The target is a bacterial DUF2442 domain-containing protein.

Target sequence: MNKKHFRINSVEPLPDYKLRISFADETTFELSLAEWIKTSRALSPLKDPELFAKARVGFAGASVEWVQDELDLAADNLRNLAVEQAGGIGHERIRNWLHETGLTLNQAADALGISRRMLIYYRDGEKPVPRHIWLACLGWEATRPKDPKLLPERIPSVQEYAAIHQS

Starting minibinder sequence: SEAERAVRRILKRFLTSDRAFEKAFYEAVDNGAKEKAVALLVDYINFRGPDNEELKAIVASKSPDELLDFVLTP

Here is the predicted structure of the unmutated complex.
């Protein structure tokens, strides 16, 4: 079952690799795919403006589709990009932070001073991520608490591994 | 098969939906680091993959080479 905030009602391709997307939660975003198309091997066919213009809503509003079964983008990833380009904090930042730190949901909720339920709402994009919550995630990483309940007990994730070896 | 086509579509969508994963995965593939590429894929499935029995079964049934060929075949 896709949640309203990840269910696409309509998509309109715009010039310059932009999309206007409305979601079932009554939000509308204008977002740019230009950087993704420029830098992604998988998305490079969308450089063709005739193909880009064929964007349509995928099955059950779960994606934007250009070539059935071959070339689409998931609604949750588009929502995250749209929220980030609008200046907000996308849910993927929370999801990635949890993966990279290795904290359990209980540990992370304790570390951020919020309920487990609120953390899940942020992770899943159901509620906007407040700026102070994202700042708390960054602060946790910068200070890495000594309390064993707040320290990660994990081997780095793929995304965390890639970030560690950037520089 | 129909199940394999559906699973392949799920796996290929990871490449379009996550820029960091796509870069790391293709870098490993391009460098011939097949075991690293498979490890990246399996970790991503566990982290963000759907709870799908056919996905798990098909991935478990394939050797690393078979899995990479499965994902990379057009």
């Amino acid at each position: 079952m896709n949640k309203k905030h990840f269910r696409i009602n309509s998509v309109e391709p715009l010039p310059d690799y932009k999309l206007r997307i409305s979601f079932a939660d009554e939000t509308t975003f204008e977002l740019s795919l230009a950087e993704w198309i420029k830098t992604s091997r998988a998305l490079s066919p969308l450089k063709d403006p005739e193909l880009f213009a064929k964007a349509r809503v995928g099955f059950a509003g779960a994606s934007v589709e250009w070539v059935q079964d071959e070339l689409d983008l998931a609604a949750d990833n588009l929502r995250n990009l749209a929220v980030e380009q609008a200046g907000g904090i996308g849910h993927e930042r929370i999801r990635n932070w949890l993966h990279e730190t290795g904290l359990t949901l209980n540990q992370a909720a304790d570390a951020l001073g919020i309920s487990r339920r609120m953390l899940i709402y942020y992770r899943d994009g159901e509620k906007p991520v407040p700026r102070h919550i994202w700042l708390a995630c960054l602060g946790w990483e910068a200070t890495r608490p000594k309390d064993p309940k707040l320290l990660p007990e994990r081997i780095p994730s793929v995304q965390e591994y890639a970030a560690i070896h950037q520089s | 098969s129909e199940a394999e086509r559906a699973v392949r579509r799920i796996l290929k969508r990871f490449l379009t939906s996550d820029r960091a994963f796509e870069k790391a995965f293709y870098e490993a593939v391009d460098n011939g680091a097949k075991e690293k590429a498979v490890a990246l894929l399996v970790d991503y499935i566990n982290f963000r993959g759907p709870d799908n029995e056919e996905l798990k079964a098909i991935v478990a049934s394939k050797s690393p080479d078979e899995l990479l060929d499965f994902v990379l075949t057009p």

All structures and binding effects here are predictions drawn from modelled interfaces, not measurements.

The first variant, T16N/Y26W, is predicted to strengthen binding greatly. On binder helix 1, T16 rests against target L43 and hydrogen bonds to the backbone of D72. N16 gives up L43 but reaches the backbone of both E70 and D72, a natural job for an amide beside a strand. On helix 2, W26 lies against target R41, as the tyrosine does, with a broader ring. Binder R8 and K12 also gain salt bridges to target E70, and R13 settles against target A74. Either replacement could be responsible, and this variant becomes the parent.

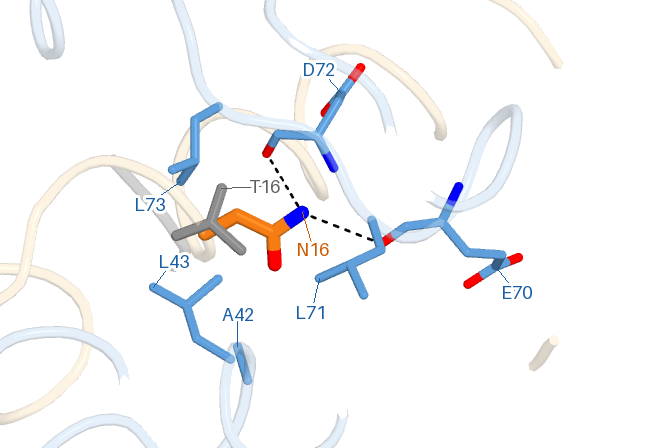
T16N, with the old side chain gray and the new one orange, near target L43, E70 and D72 in blue. Dashes in these pictures mark polar contacts in a single prediction; the text counts only contacts that most of the models share.

R13K/R19M/D43N/R48L underperforms the parent in silico by a wide margin. In the parent, R13 pairs with target D72, R19 lies across target W36, S40 and L43, and on helix 3, D43 hydrogen bonds to target H99 while R48 pairs with target D76. The variant has no reliable placement, so its contacts are unknown, but removing these arginines plausibly costs it charge pairing and packing.

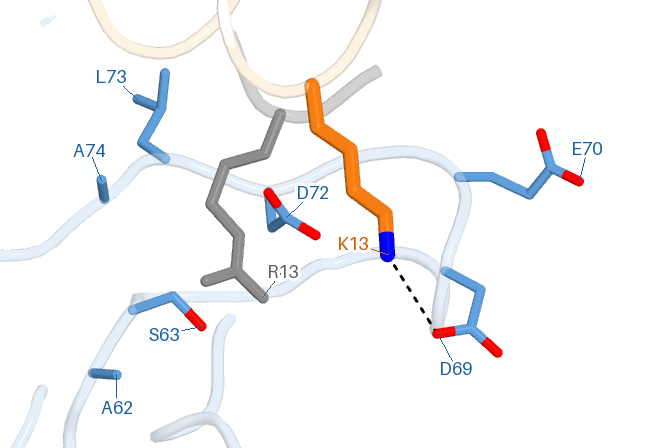
R13K beside target S63, D72 and A74.

E22S/F47E is predicted to destabilize the complex severely. E22, on binder helix 2, hydrogen bonds to target S40 and the backbone of R41 and A42, which serine is probably too short to match. F47, on helix 3, rests on target R95 and H99, and glutamate lacks its flat aromatic face. No dependable pose emerges, and I cannot separate the two losses.

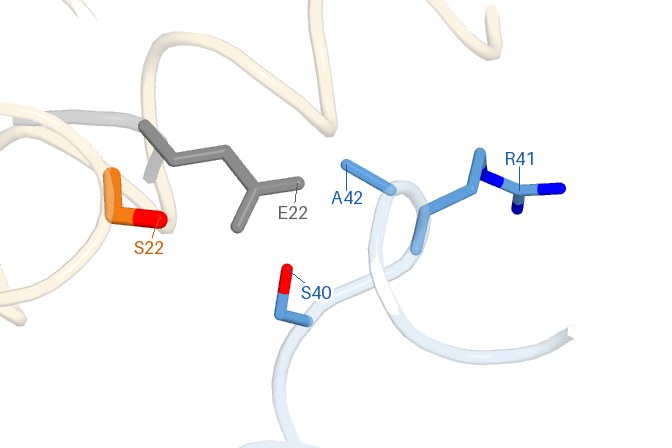
E22S with target S40, R41 and A42.

R8E/R13Q is predicted to weaken binding. R8 forms a salt bridge with target E70, whereas E8 finds no lasting partner. Q13 still touches target D72 and A74, but loses S63 and trades the salt bridge to D72 for a hydrogen bond. Both replacements make helix 1 less positive opposite an acidic strand, which is the likely cost.

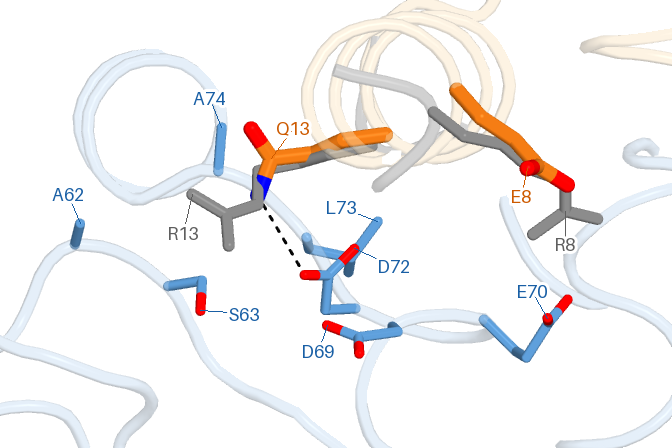
R8E and R13Q near target S63, E70, D72 and A74.

With R13F/N16I/R19P/R48T, predicted binding is far weaker. The binder has no trustworthy pose, but the chemistry suggests reasons. Phenylalanine and threonine cannot form the parent's salt bridges to target D72 and D76, and an isoleucine side chain cannot hydrogen bond to the target backbone. Proline also removes the long side chain that covers target W36.

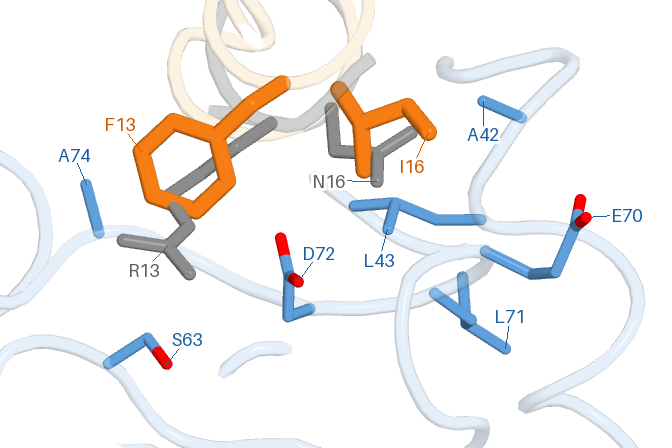
R13F and N16I among target L43, E70, D72 and A74.

K12R/R13K falls far below the parent in silico. The parent's K12 pairs with target E70 and its R13 with D72, while the variant cannot be placed with confidence. Since the swap preserves net charge, geometry seems to matter too. Lysine may fail to reproduce the packing and hydrogen bonding of R13's flat guanidinium, though R12 could also be at fault.

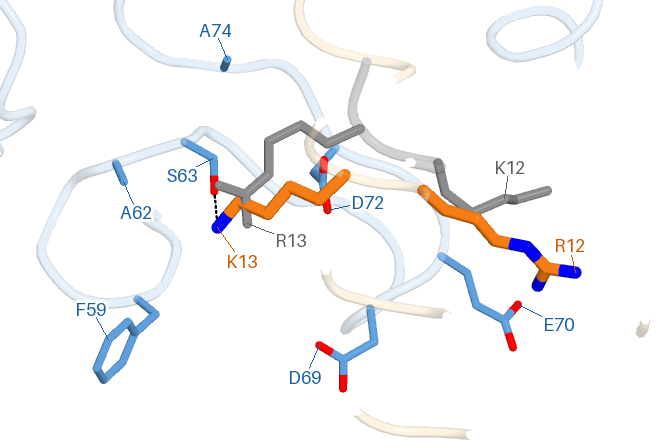
K12R and R13K near target S63, E70 and D72.

A large destabilization is predicted for N16H/R19A. Histidine puts a bulkier ring where N16 meets the backbone of target E70 and D72, and alanine removes most of the side chain lying on target W36, S40 and L43. Either could explain why no convincing complex appears.

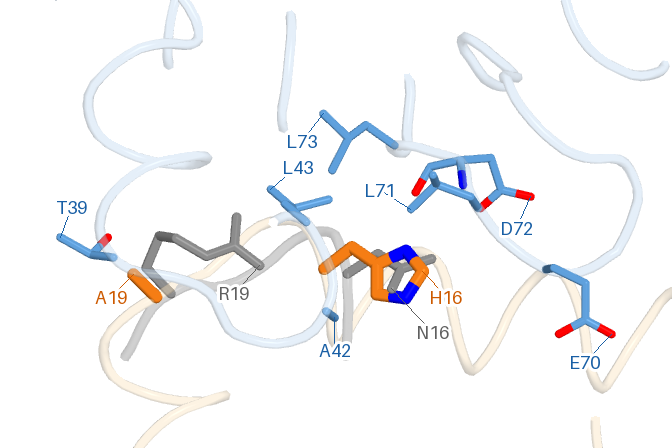
N16H and R19A with target T39, L43, E70 and D72.

R19D/F47K is expected to weaken binding sharply. A short acid replaces the arginine against target W36, and a positive lysine replaces the ring against target R95 and H99. Lost packing and repulsion from R95 are reasonable guesses, although the variant's pose is too uncertain to check them.

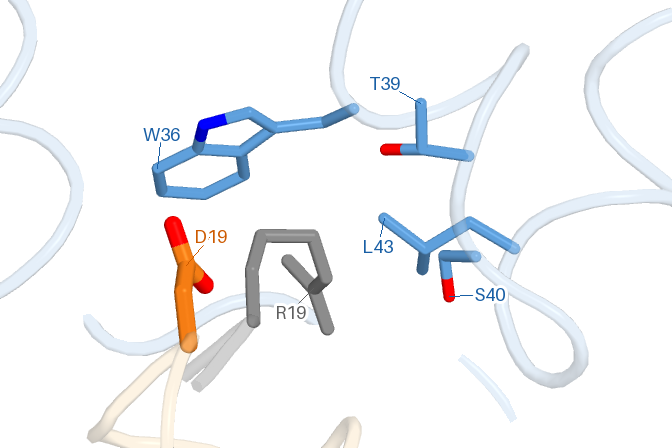
R19D, laid onto the parent's pose, beside target W36, S40 and L43.

L15V/K36A/L40K/E53P outperforms the parent in silico by a wide margin. None of the original residues holds a steady contact with the target. Afterwards V15, on helix 1, just grazes target A42, while A36 and K40 on helix 3 and P53 on helix 4 remain unengaged. Binder K12 gains packing against target E70, and R19 loses target S40 and L43. These small shifts do not explain the gain, which might come from the binder's own fold. This variant becomes the parent, carrying T16N/Y26W with it.

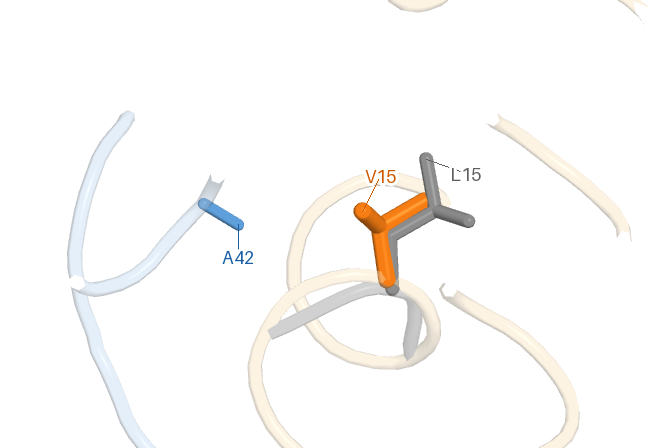
L15V next to target A42.

Against this new parent, N16L/S17H/D43N/F47H is predicted to weaken binding greatly. Leucine cannot make N16's side-chain hydrogen bonds. Histidine may crowd the spot where the small S17 bonds to the backbone of target A74 and touches N77. On helix 3, F47 gives way to a more polar ring, while D43 only skims target H99 to begin with. Without a reliable pose, the blame stays shared.

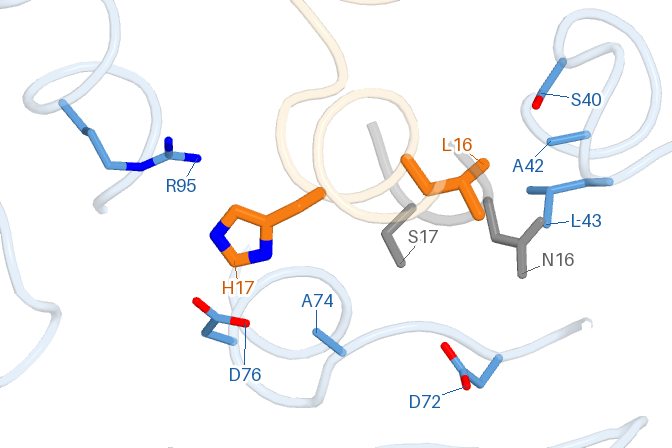
N16L and S17H near target L43, D72, A74 and D76.

R9E/K12E/V15L/P74I heavily underperforms in silico. The parent's R9 forms a salt bridge with target D69 and its K12 lies against E70, so the glutamates would set acid against acid. That repulsion seems the likeliest reason no clear pose emerges. V15 and P74 only brush target A42 and E70 respectively, and this combination cannot tell us what V15 is worth alone.

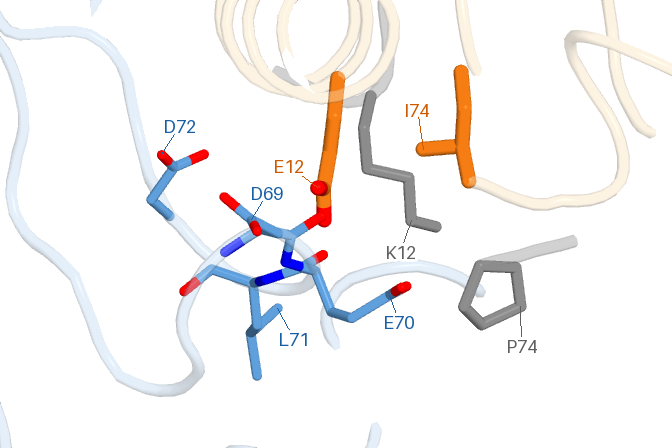
K12E and P74I, laid onto the parent's pose, near target D69, E70 and D72.

D65E/T73S is predicted to destabilize the complex greatly. Neither D65 on binder helix 5 nor T73 in the terminal loop has a persistent target contact, yet these conservative replacements leave the binder without a credible placement. The contacts offer no explanation, which is a reason to read the other large losses cautiously.

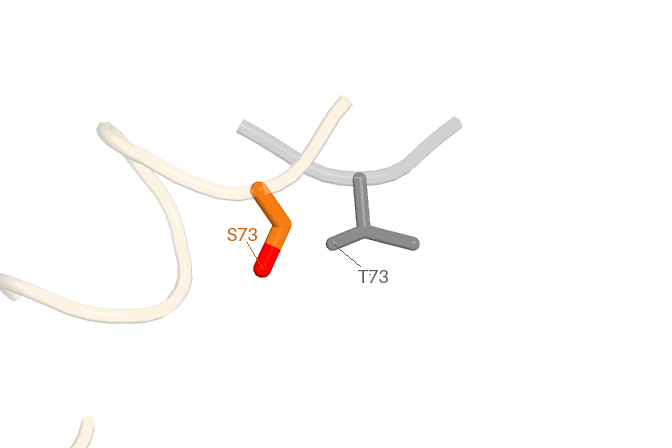
T73S, with no target residue close enough to be drawn.

For D18R/D43E/F47V/P74F, the prediction is much weaker binding. In the parent, loop residue D18 sits at the fringe of target N77 and R95, and D43 and P74 are similarly marginal. The variant's pose is unresolved, but R18 might repel target R95, and valine would cover less of R95 and H99 than F47 does.

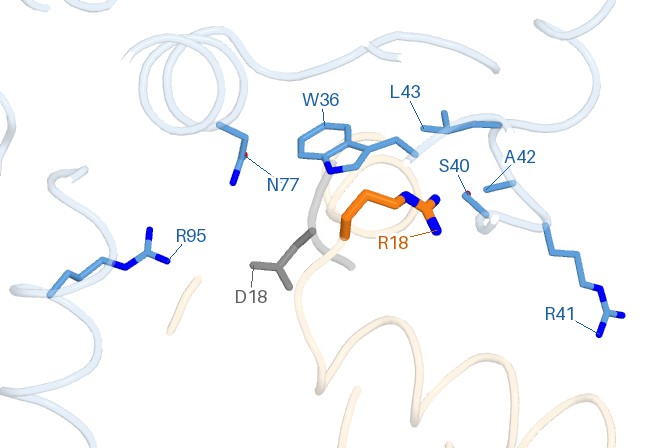
D18R, laid onto the parent's pose, with target W36, N77 and R95.

K12N/R13Y/E22D/W26Q does far worse than the parent in silico. It removes the positive charges facing target E70 and D72, shortens the acid that reaches target S40 through A42, and takes the aromatic ring off target R41. Both helices probably lose their grip, though there is no firm pose to confirm it.

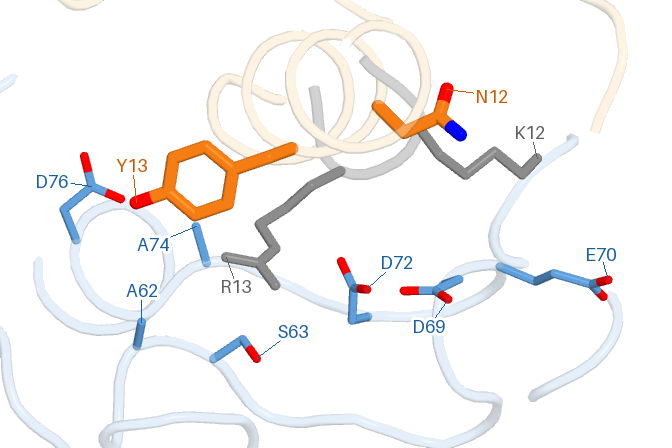
K12N and R13Y beside target E70, D72 and A74.

R19M/E22F/Y44S/R48S is predicted to destabilize the complex severely. Phenylalanine cannot supply E22's hydrogen bonds, and serine cannot replace R48's salt bridge to target D76, even if it removes a like charge near R95. The parent's R19 touches target W36, and its Y44 hardly reaches R95. With the new contacts undefined, lost polar interactions are only a plausible cause.

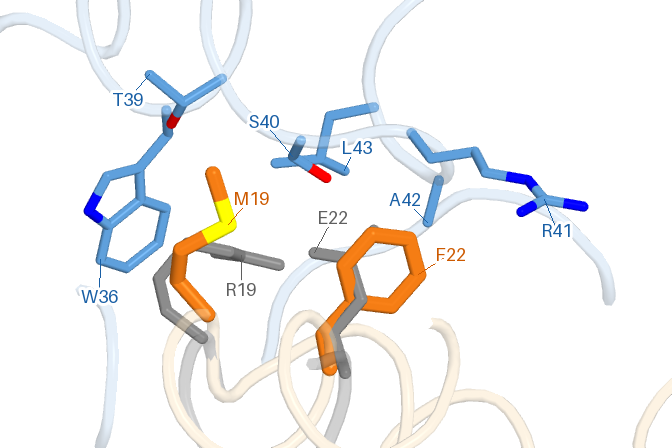
R19M and E22F, laid onto the parent's pose, near target W36, S40, R41 and A42.

The best design overall is L15V/T16N/Y26W/K36A/L40K/E53P, which far outperforms the start in silico and has a confidently modelled interface.

Final sequence: SEAERAVRRILKRFVNSDRAFEKAFWEAVDNGAKEAAVAKLVDYINFRGPDNPELKAIVASKSPDELLDFVLTP

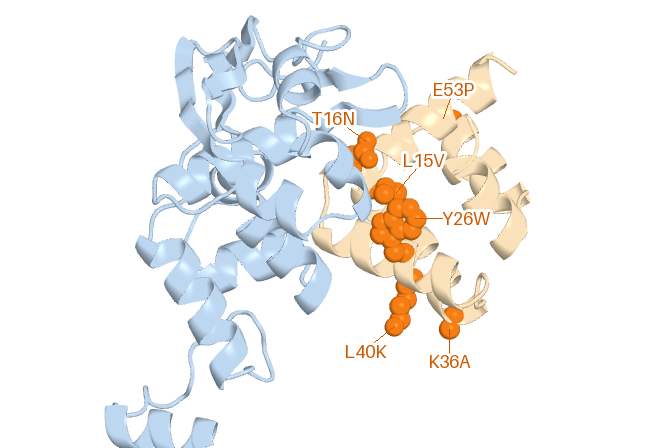
The final complex, with the target pale blue, the binder pale orange and side chains that differ from the start as orange spheres.

The predictions favor a binder whose helix 1 presents positive side chains to the target's acidic stretch: R8 and K12 at E70, R9 at D69, and R13 at D72. Beside them, compact polar residues, N16 and S17, hydrogen bond to the target's strand backbone. On helix 2, the favored arrangement has R19 against target W36, a glutamate at 22 reaching target S40 through A42, and an aromatic W26 and acidic D30 around target R41. Helix 3 supplies the F47 ring for target R95 and H99, and R48 for target D76.

The predictions disfavor acids or neutral residues in place of helix 1's positive charges, hydrophobic or bulky residues at 16 and 17, and the replacements tried at R13, R19, E22, F47 and R48. Every variant combines replacements, so these preferences are inferences about individual positions. Residues with little or no target contact deserve care too, since changing them can move predicted binding a long way in either direction.